Mutating a minibinder against a Sutterella Arm DNA-binding domain

The target is an Arm DNA-binding domain-containing protein from Sutterella, possibly just one domain of it, and the binder is a 91-residue minibinder. Every structure and binding outcome here is computed, not measured.

Target sequence: MSKNLSTRKIAALRPREKRYTVTDSHGLTLRVYPSGVKSWCLRISYGGRVTDLSLGRWPEVSLMQARQLARRNRQAPEGVDRRRHPLHPCR

Starting design: EDEFFARIFAAKNGSPTAVFQNFVSSGKSPKPFIKLLSKKERREFRKLIKKKKPKKIFDFLLNWLKRNFPKVDLEEIELFIDFLMQYLLAQ

Predicted complex (target, then binder):
Amino acid sequence: MSKNLSTRKIAALRPREKRYTVTDSHGLTLRVYPSGVKSWCLRISYGGRVTDLSLGRWPEVSLMQARQLARRNRQAPEGVDRRRHPLHPCR
Amino acid sequence: EDEFFARIFAAKNGSPTAVFQNFVSSGKSPKPFIKLLSKKERREFRKLIKKKKPKKIFDFLLNWLKRNFPKVDLEEIELFIDFLMQYLLAQ
Repeated sequence: MSKNLSTRKIAALRPREKRYTVTDSHGLTLRVYPSGVKSWCLRISYGGRVTDLSLGRWPEVSLMQARQLARRNRQAPEGVDRRRHPLHPCR
Repeated sequence: EDEFFARIFAAKNGSPTAVFQNFVSSGKSPKPFIKLLSKKERREFRKLIKKKKPKKIFDFLLNWLKRNFPKVDLEEIELFIDFLMQYLLAQ
């Protein structure tokens, strides 16, 4: 899949009445809230389950960092000690 | 700090992408970047930051960087903007 987001696109996204999402690639999405908050979310399959993980907010977590975090979390299967690397569900 | 940025901007003979990426990975503050702006540009930029207008901030940085680094391609410039916006807007 080609990457869909750019910093230019993210900066131009406007809030709407309801929360909406824009997909980058490989389960990485950006949620845009009515407040104007933009939050990174990663959908991963782990042990046959689908989990949505929060990676933080843009711009505190940049596009480049969100992609790096997505790669790391996709490659952290069973056996990863969650207490040392806590996962926060998307809300 | 001013000299540090001057060295980075002057090191374009080899790989400008590597210079930008090294700066991004170093985690250094973008505060000296503001000193590279003219007096007039600095006033305008501070207004955009205060009002938290991400699209206008992006456009300002893109225009300035394209003018000052005409040989650097757009992808490299956008990576640097990604870095700058992370540090300038994460308040």

The starting design sits on the target mainly through its fifth and sixth helices. On helix 5, P54 rests against target A11 and W58, K55 forms a backbone hydrogen bond with target A11, and F58 lies over target T7 and R8. On helix 6, D82 hydrogen-bonds to target T7, S62 and the L63 and M64 backbone, while Q86 bonds to target Q65 and the E60 backbone. Nearby, M85, L89 and A90 meet target W58, P59 and E60 respectively, and V24 reaches from helix 2 to target M64.

Each design is made from the best one so far, called the parent sequence. Mutations are always in the binder, and target residues are marked as such.

1. The first design combines P54→T and A90→G. The proline lies against target A11 and W58, and the alanine, in the terminal loop, against target E60. This variant is predicted to be a stronger binder than the starting design and becomes the parent sequence. T54 keeps the packing and adds a hydrogen bond to the target A11 backbone, while G90 only grazes target P59 and E60. Threonine offers a hydroxyl that proline lacks, a plausible source of the gain, though either mutation could contribute.

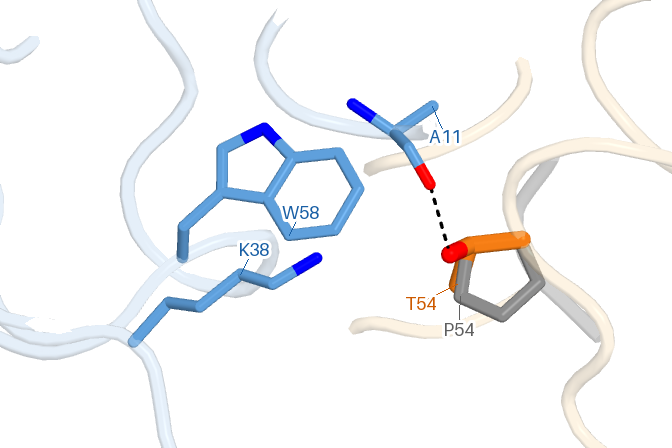
P54→T beside target A11, K38 and W58, with the old side chain gray, the new one orange and target residues blue. Only one of the repeated predictions is pictured each time, with dashes for its possible hydrogen bonds; the description keeps to bonds found in a majority of the models.

2. T54→A changes the residue bonded to the target A11 backbone, and Q86→E the one bonded to target Q65 and the E60 backbone. Set against the parent sequence, the variant has far inferior predicted binding. The model cannot place it reliably. Alanine lacks the hydroxyl, and glutamate puts a negative charge near target E60, so both mutations are suspect.

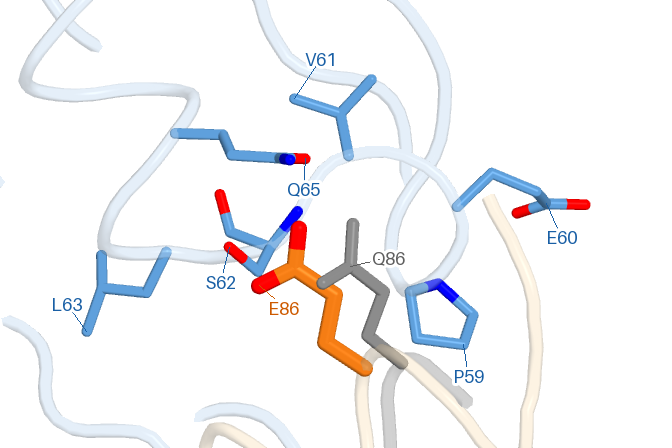
Q86→E overlaid on the parent's pose, with target P59 through L63 and Q65.

3. E78→D shortens an acidic side chain on helix 6 that only brushes target S6 and T7. The variant's modelled affinity rises above that of the parent sequence, and the mutation is carried forward. D78 settles against both residues and hydrogen-bonds to target T7 and the backbone of T7 and R8. The shorter side chain probably positions its carboxylate at the start of the target helix, where backbone NH groups lack partners.

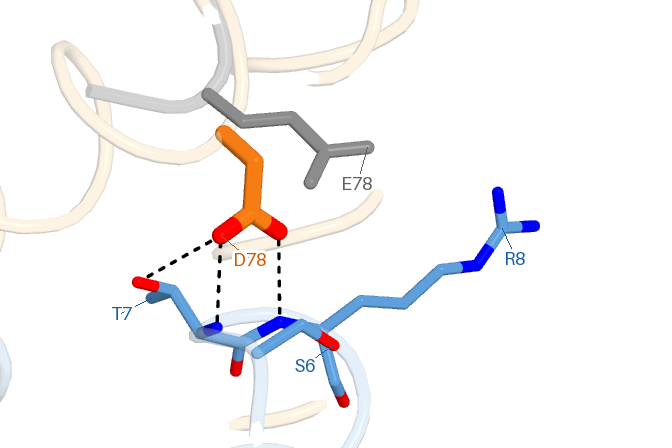
E78→D with target S6, T7 and R8.

4. D82→A removes the carboxylate bonded to the backbone of target L63 and M64, while G90→T adds a side chain near target P59 and E60. With these mutations, the predicted association deteriorates sharply. No dependable pose emerges. Loss of the aspartate's hydrogen bonds is a likely cause, but its effect cannot be separated from the threonine's.

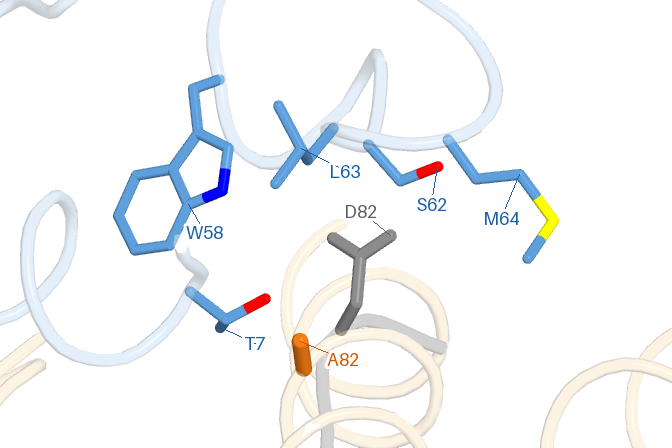
D82→A overlaid on the parent's pose, with target T7, W58 and S62 through M64.

5. L62→Y puts an aromatic ring on helix 5, where leucine scarcely reaches target R8. The design is expected to bind about as tightly as the parent sequence, which stays unchanged. Y62 does lie against target R8, but the added contact brings no clear advantage.

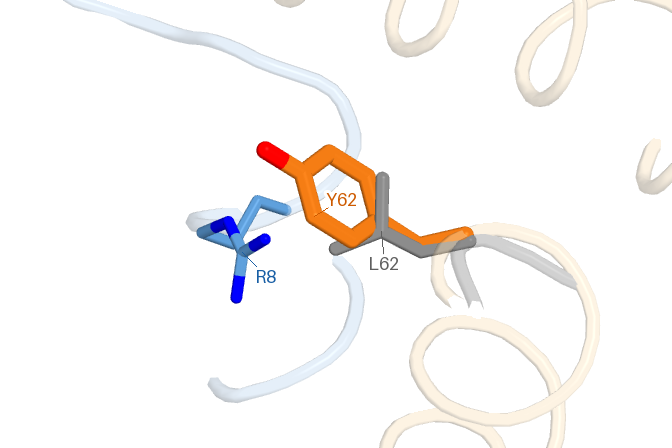
L62→Y with target R8.

6. D78→A and Q86→E alter the residues bonded to target T7 and R8 and to target E60 and Q65, respectively. In the prediction, the variant binds far less strongly than the parent sequence. Its placement is uncertain. Alanine has no side-chain hydrogen bonds to offer, and glutamate lacks glutamine's donor group, so both sites may suffer.

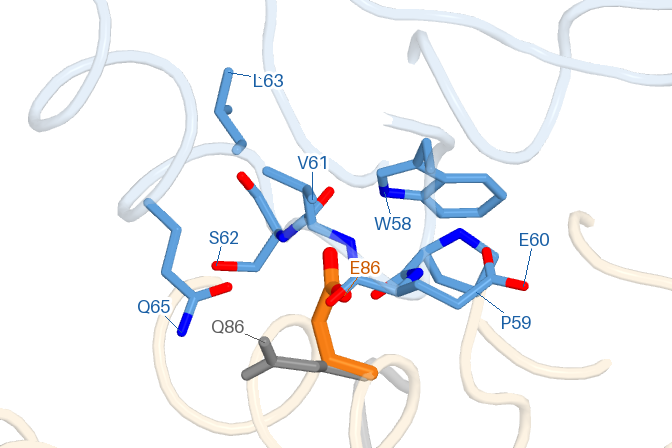
Q86→E overlaid on the parent's pose, with target W58 through L63 and Q65.

7. D78→H and D82→T replace the aspartates that engage the target backbone at T7 and R8 and at L63 and M64. This variant is computed to be a much weaker binder than the parent sequence. It has no reliable pose. Both replacements are polar, which suggests that polarity alone cannot substitute for a well-placed carboxylate at one or both sites.

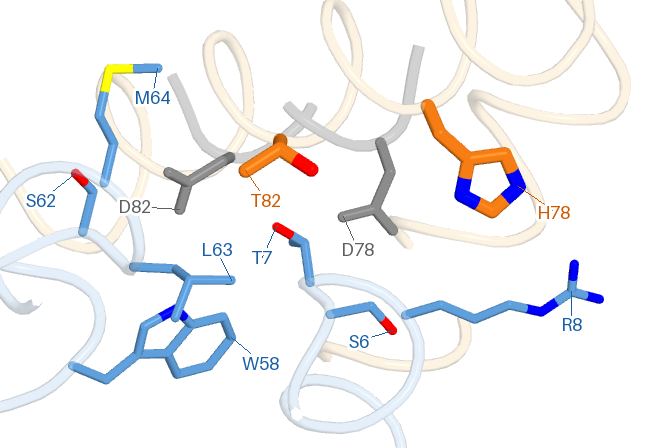
D78→H and D82→T overlaid on the parent's pose, with target S6 through R8, W58 and S62 through M64.

8. Q86→K replaces the neutral amide that lies on target S62 and bonds to target E60 and Q65. Compared with the parent sequence, its modelled binding is greatly inferior. The complex is too uncertain to read contacts from, but the longer, charged lysine may fit this polar patch less readily.

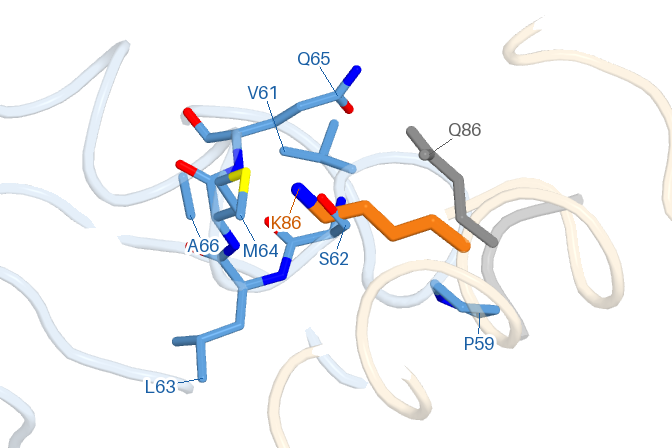
Q86→K overlaid on the parent's pose, with target P59 and V61 through A66.

9. V24→I enlarges a residue touching target M64, and D82→V makes the partner of the target L63 and M64 backbone hydrophobic. Predicted affinity sinks far below that of the parent sequence. No trustworthy pose is found. Alanine, threonine and valine at position 82 have now all accompanied large losses, which points to the aspartate, although each came with another mutation.

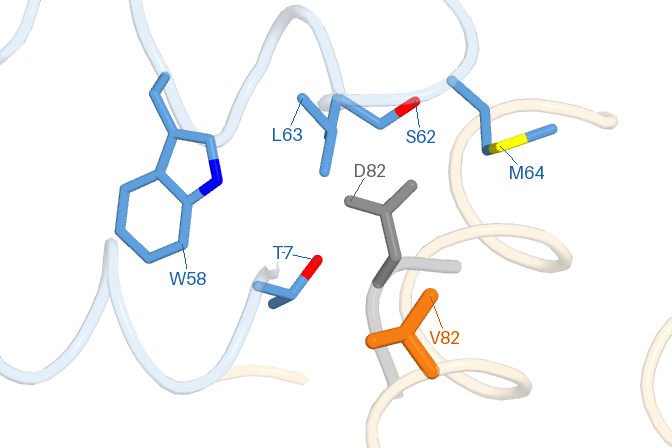
D82→V with target T7, W58 and S62 through M64.

10. L89→K changes the leucine resting on target P59, and G90→A the glycine skimming target P59 and E60. With this pair, the modelled association worsens greatly. The binder cannot be placed with confidence. A charged lysine may be a poor partner for the nonpolar proline ring; alanine seems the lesser suspect, since the starting design accommodates it.

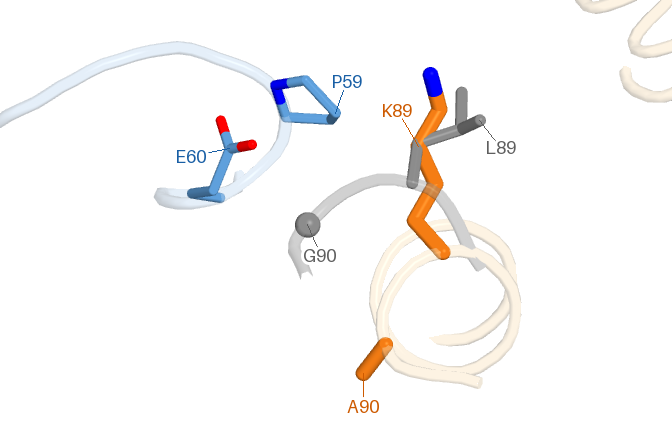
L89→K and G90→A with target P59 and E60.

11. F45→L changes a helix 4 residue with no lasting target contact, and L62→Y again replaces the leucine grazing target R8. The design is predicted to bind more tightly and becomes the parent sequence. Y62 lies against target R8, M85 gains contact with target A11, and L45 stays off the interface. Since L62→Y alone was neutral, F45→L appears to matter, by itself or with the tyrosine, perhaps by adjusting how the binder's helices pack.

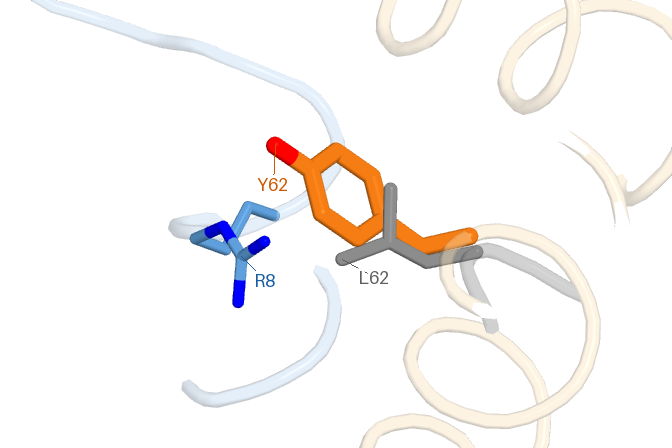
L62→Y beside target R8.

12. Q86→K is made in the new parent sequence, where glutamine still bonds to target Q65 and the E60 backbone. The variant is computed to bind much less strongly. K86 lies against target S62 and Q65 but makes neither hydrogen bond, suggesting that packing alone does not replace them.

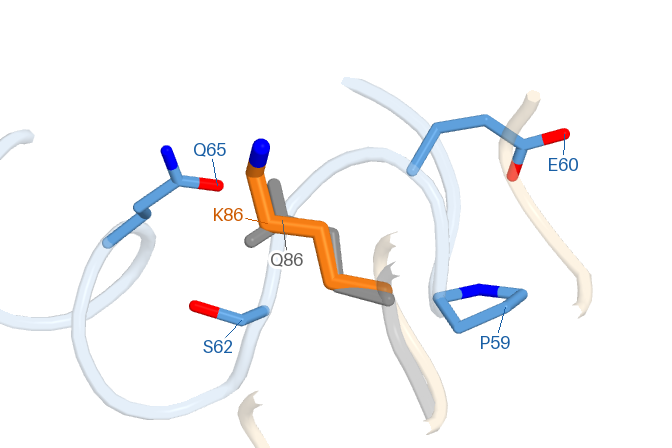
Q86→K with target P59, E60, S62 and Q65.

13. K55→A trims a residue touching target A11 and A12, alongside Q86→K at the target E60, S62 and Q65 patch. This variant is expected to be a far weaker binder than the parent sequence. A55 keeps the backbone bond to target A11 but loses target A12, K86 makes only glancing contacts, and Y62 leaves target R8. Q86→K alone causes a large drop, so K55→A need not be responsible.

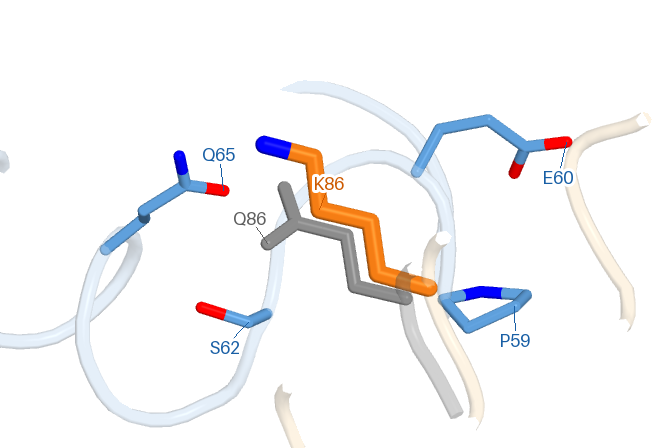
Q86→K beside target P59, E60, S62 and Q65.

14. P16→D, at a helix 2 position with no steady hold on the target, joins Q86→K, which replaces the partner of target E60 and Q65. Set against the parent sequence, predicted binding is inferior. Here K86 reproduces glutamine's hydrogen bonds, which may explain why the loss is milder than with Q86→K alone. D16 stays clear of the interface, so its role is unclear.

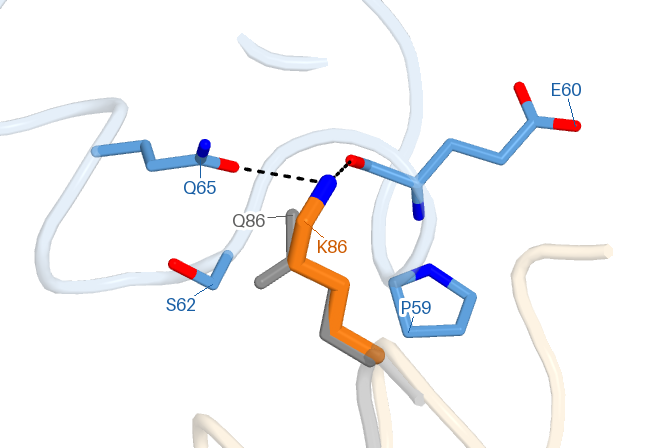
Q86→K near target P59, E60, S62 and Q65.

15. T17→D changes another helix 2 residue off the interface, and K55→A the lysine touching target A11 and A12. Modelled affinity stays about level with the parent sequence, and neither mutation is kept. A55 loses target A12 but retains its bond to target A11, while L79 gains contact with target M64. A bond between backbones needs no particular side chain, which probably explains the tolerance.

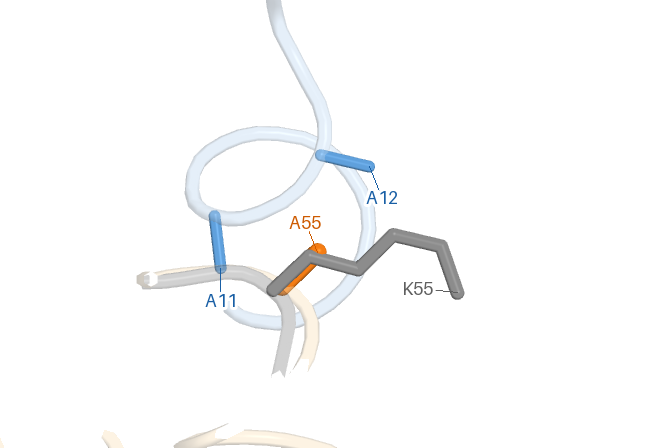
K55→A with target A11 and A12.

16. Q21→N shortens a helix 2 residue without a regular target contact, and M85→I replaces the methionine lying on target A11 and W58. With these mutations, the computed association deteriorates severely. The binder shifts: neither new residue holds a target contact, F58 leaves target A11, and Y62 leaves target R8. Branched isoleucine may lack methionine's flexible reach, though Q21→N could contribute.

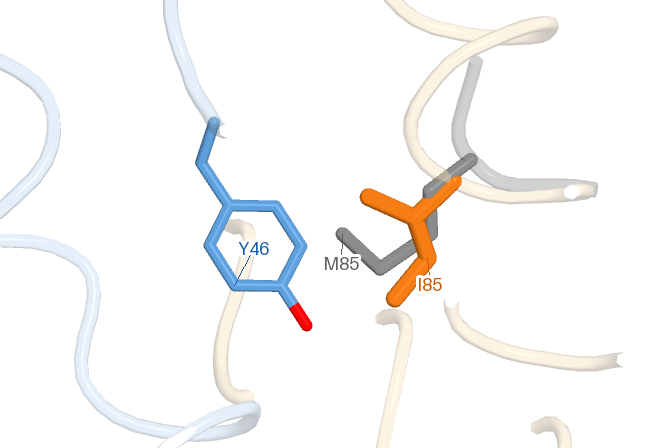
M85→I with target Y46, the parent binder overlaid on the variant's pose.

17. T17→D, away from the interface, is paired with Q86→K at the glutamine bonded to target E60 and Q65. The design is predicted to bind much like the parent sequence, which is retained. K86 makes glutamine's hydrogen bonds and lies on target S62, while D17 has no steady partner on the target. The aspartate appears to offset the lysine's cost, perhaps through overall charge, but the contacts do not show how.

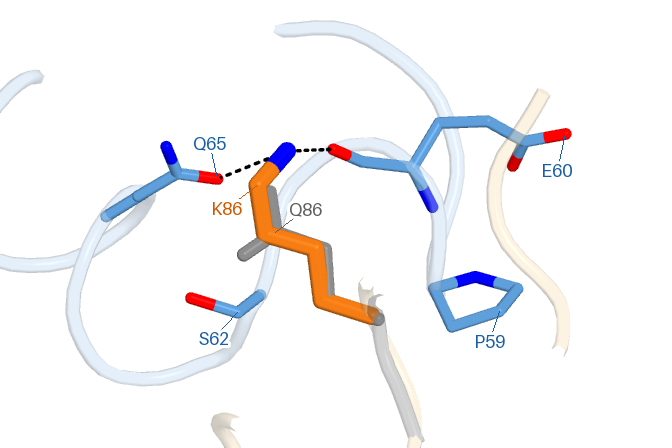
Q86→K among target P59, E60, S62 and Q65.

18. Q86→R replaces the same partner of target E60 and Q65, and Q91→D changes the terminal residue, which brushes target E60. As modelled, the variant binds far less strongly than the parent sequence. R86 bonds to target Q65 but not to the E60 backbone, and D91 remains peripheral. M85 loses target A11, although D82 gains a bond to target S62. Arginine's bulk may disturb the fit, and D91 may repel target E60.

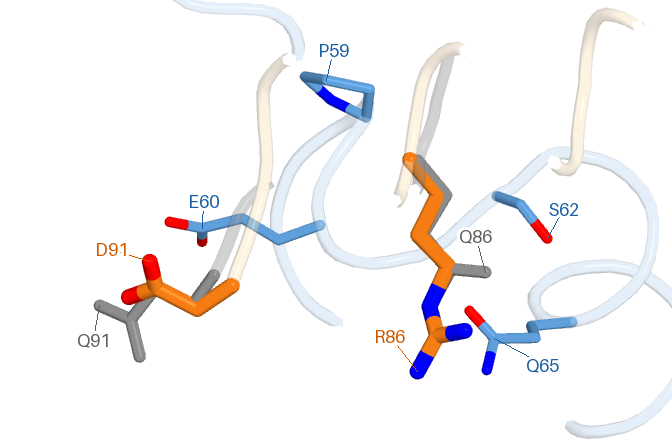
Q86→R and Q91→D with target P59, E60, S62 and Q65.

19. D78→S replaces the aspartate bonded to target T7 and R8, and L79→I a leucine that just reaches target R67. This variant is predicted to be a much weaker binder than the parent sequence. Its pose is unresolved. Small, neutral serine probably cannot reproduce the carboxylate's bonds, though the isoleucine may share the blame.

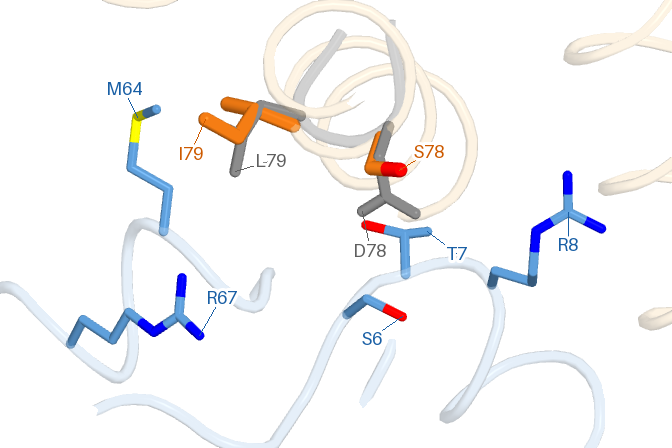
D78→S and L79→I overlaid on the parent's pose, with target S6 through R8, M64 and R67.

The best overall is design 11, which carries F45→L, P54→T, L62→Y, E78→D and A90→G. It is predicted to bind far better than the starting design, with a confidently modelled interface.

Final design: EDEFFARIFAAKNGSPTAVFQNFVSSGKSPKPFIKLLSKKERRELRKLIKKKKTKKIFDFLYNWLKRNFPKVDLEEIDLFIDFLMQYLLGQ

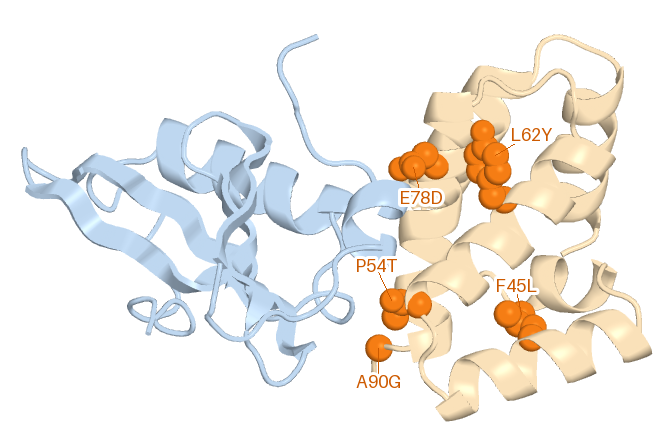
The final complex, with the target pale blue, the binder pale orange and side chains that differ from the start as orange spheres.

Against this target, the predictions favor a binder that hydrogen-bonds to exposed backbone. Aspartate at 78 suits target T7 and R8 better than glutamate, aspartate at 82 engages target L63 and M64, and threonine at 54 reaches target A11. Glutamine at 86 is the most dependable partner for target Q65 and the E60 backbone; lysine matches it only alongside T17→D.

Around these bonds, the favored design uses hydrophobic and aromatic packing: M85 on target A11 and W58, L89 on target P59, V24 on target M64, and F58 and Y62 by target R8, which also forms a salt bridge with binder D59. Leucine at 45 seems to help indirectly, while the side chain at 55 appears dispensable. The predictions disfavor replacing either aspartate at 78 or 82, putting a charge at 86 or 89, and using isoleucine at 85, although, apart from Q86→K, these warnings rest on paired mutations.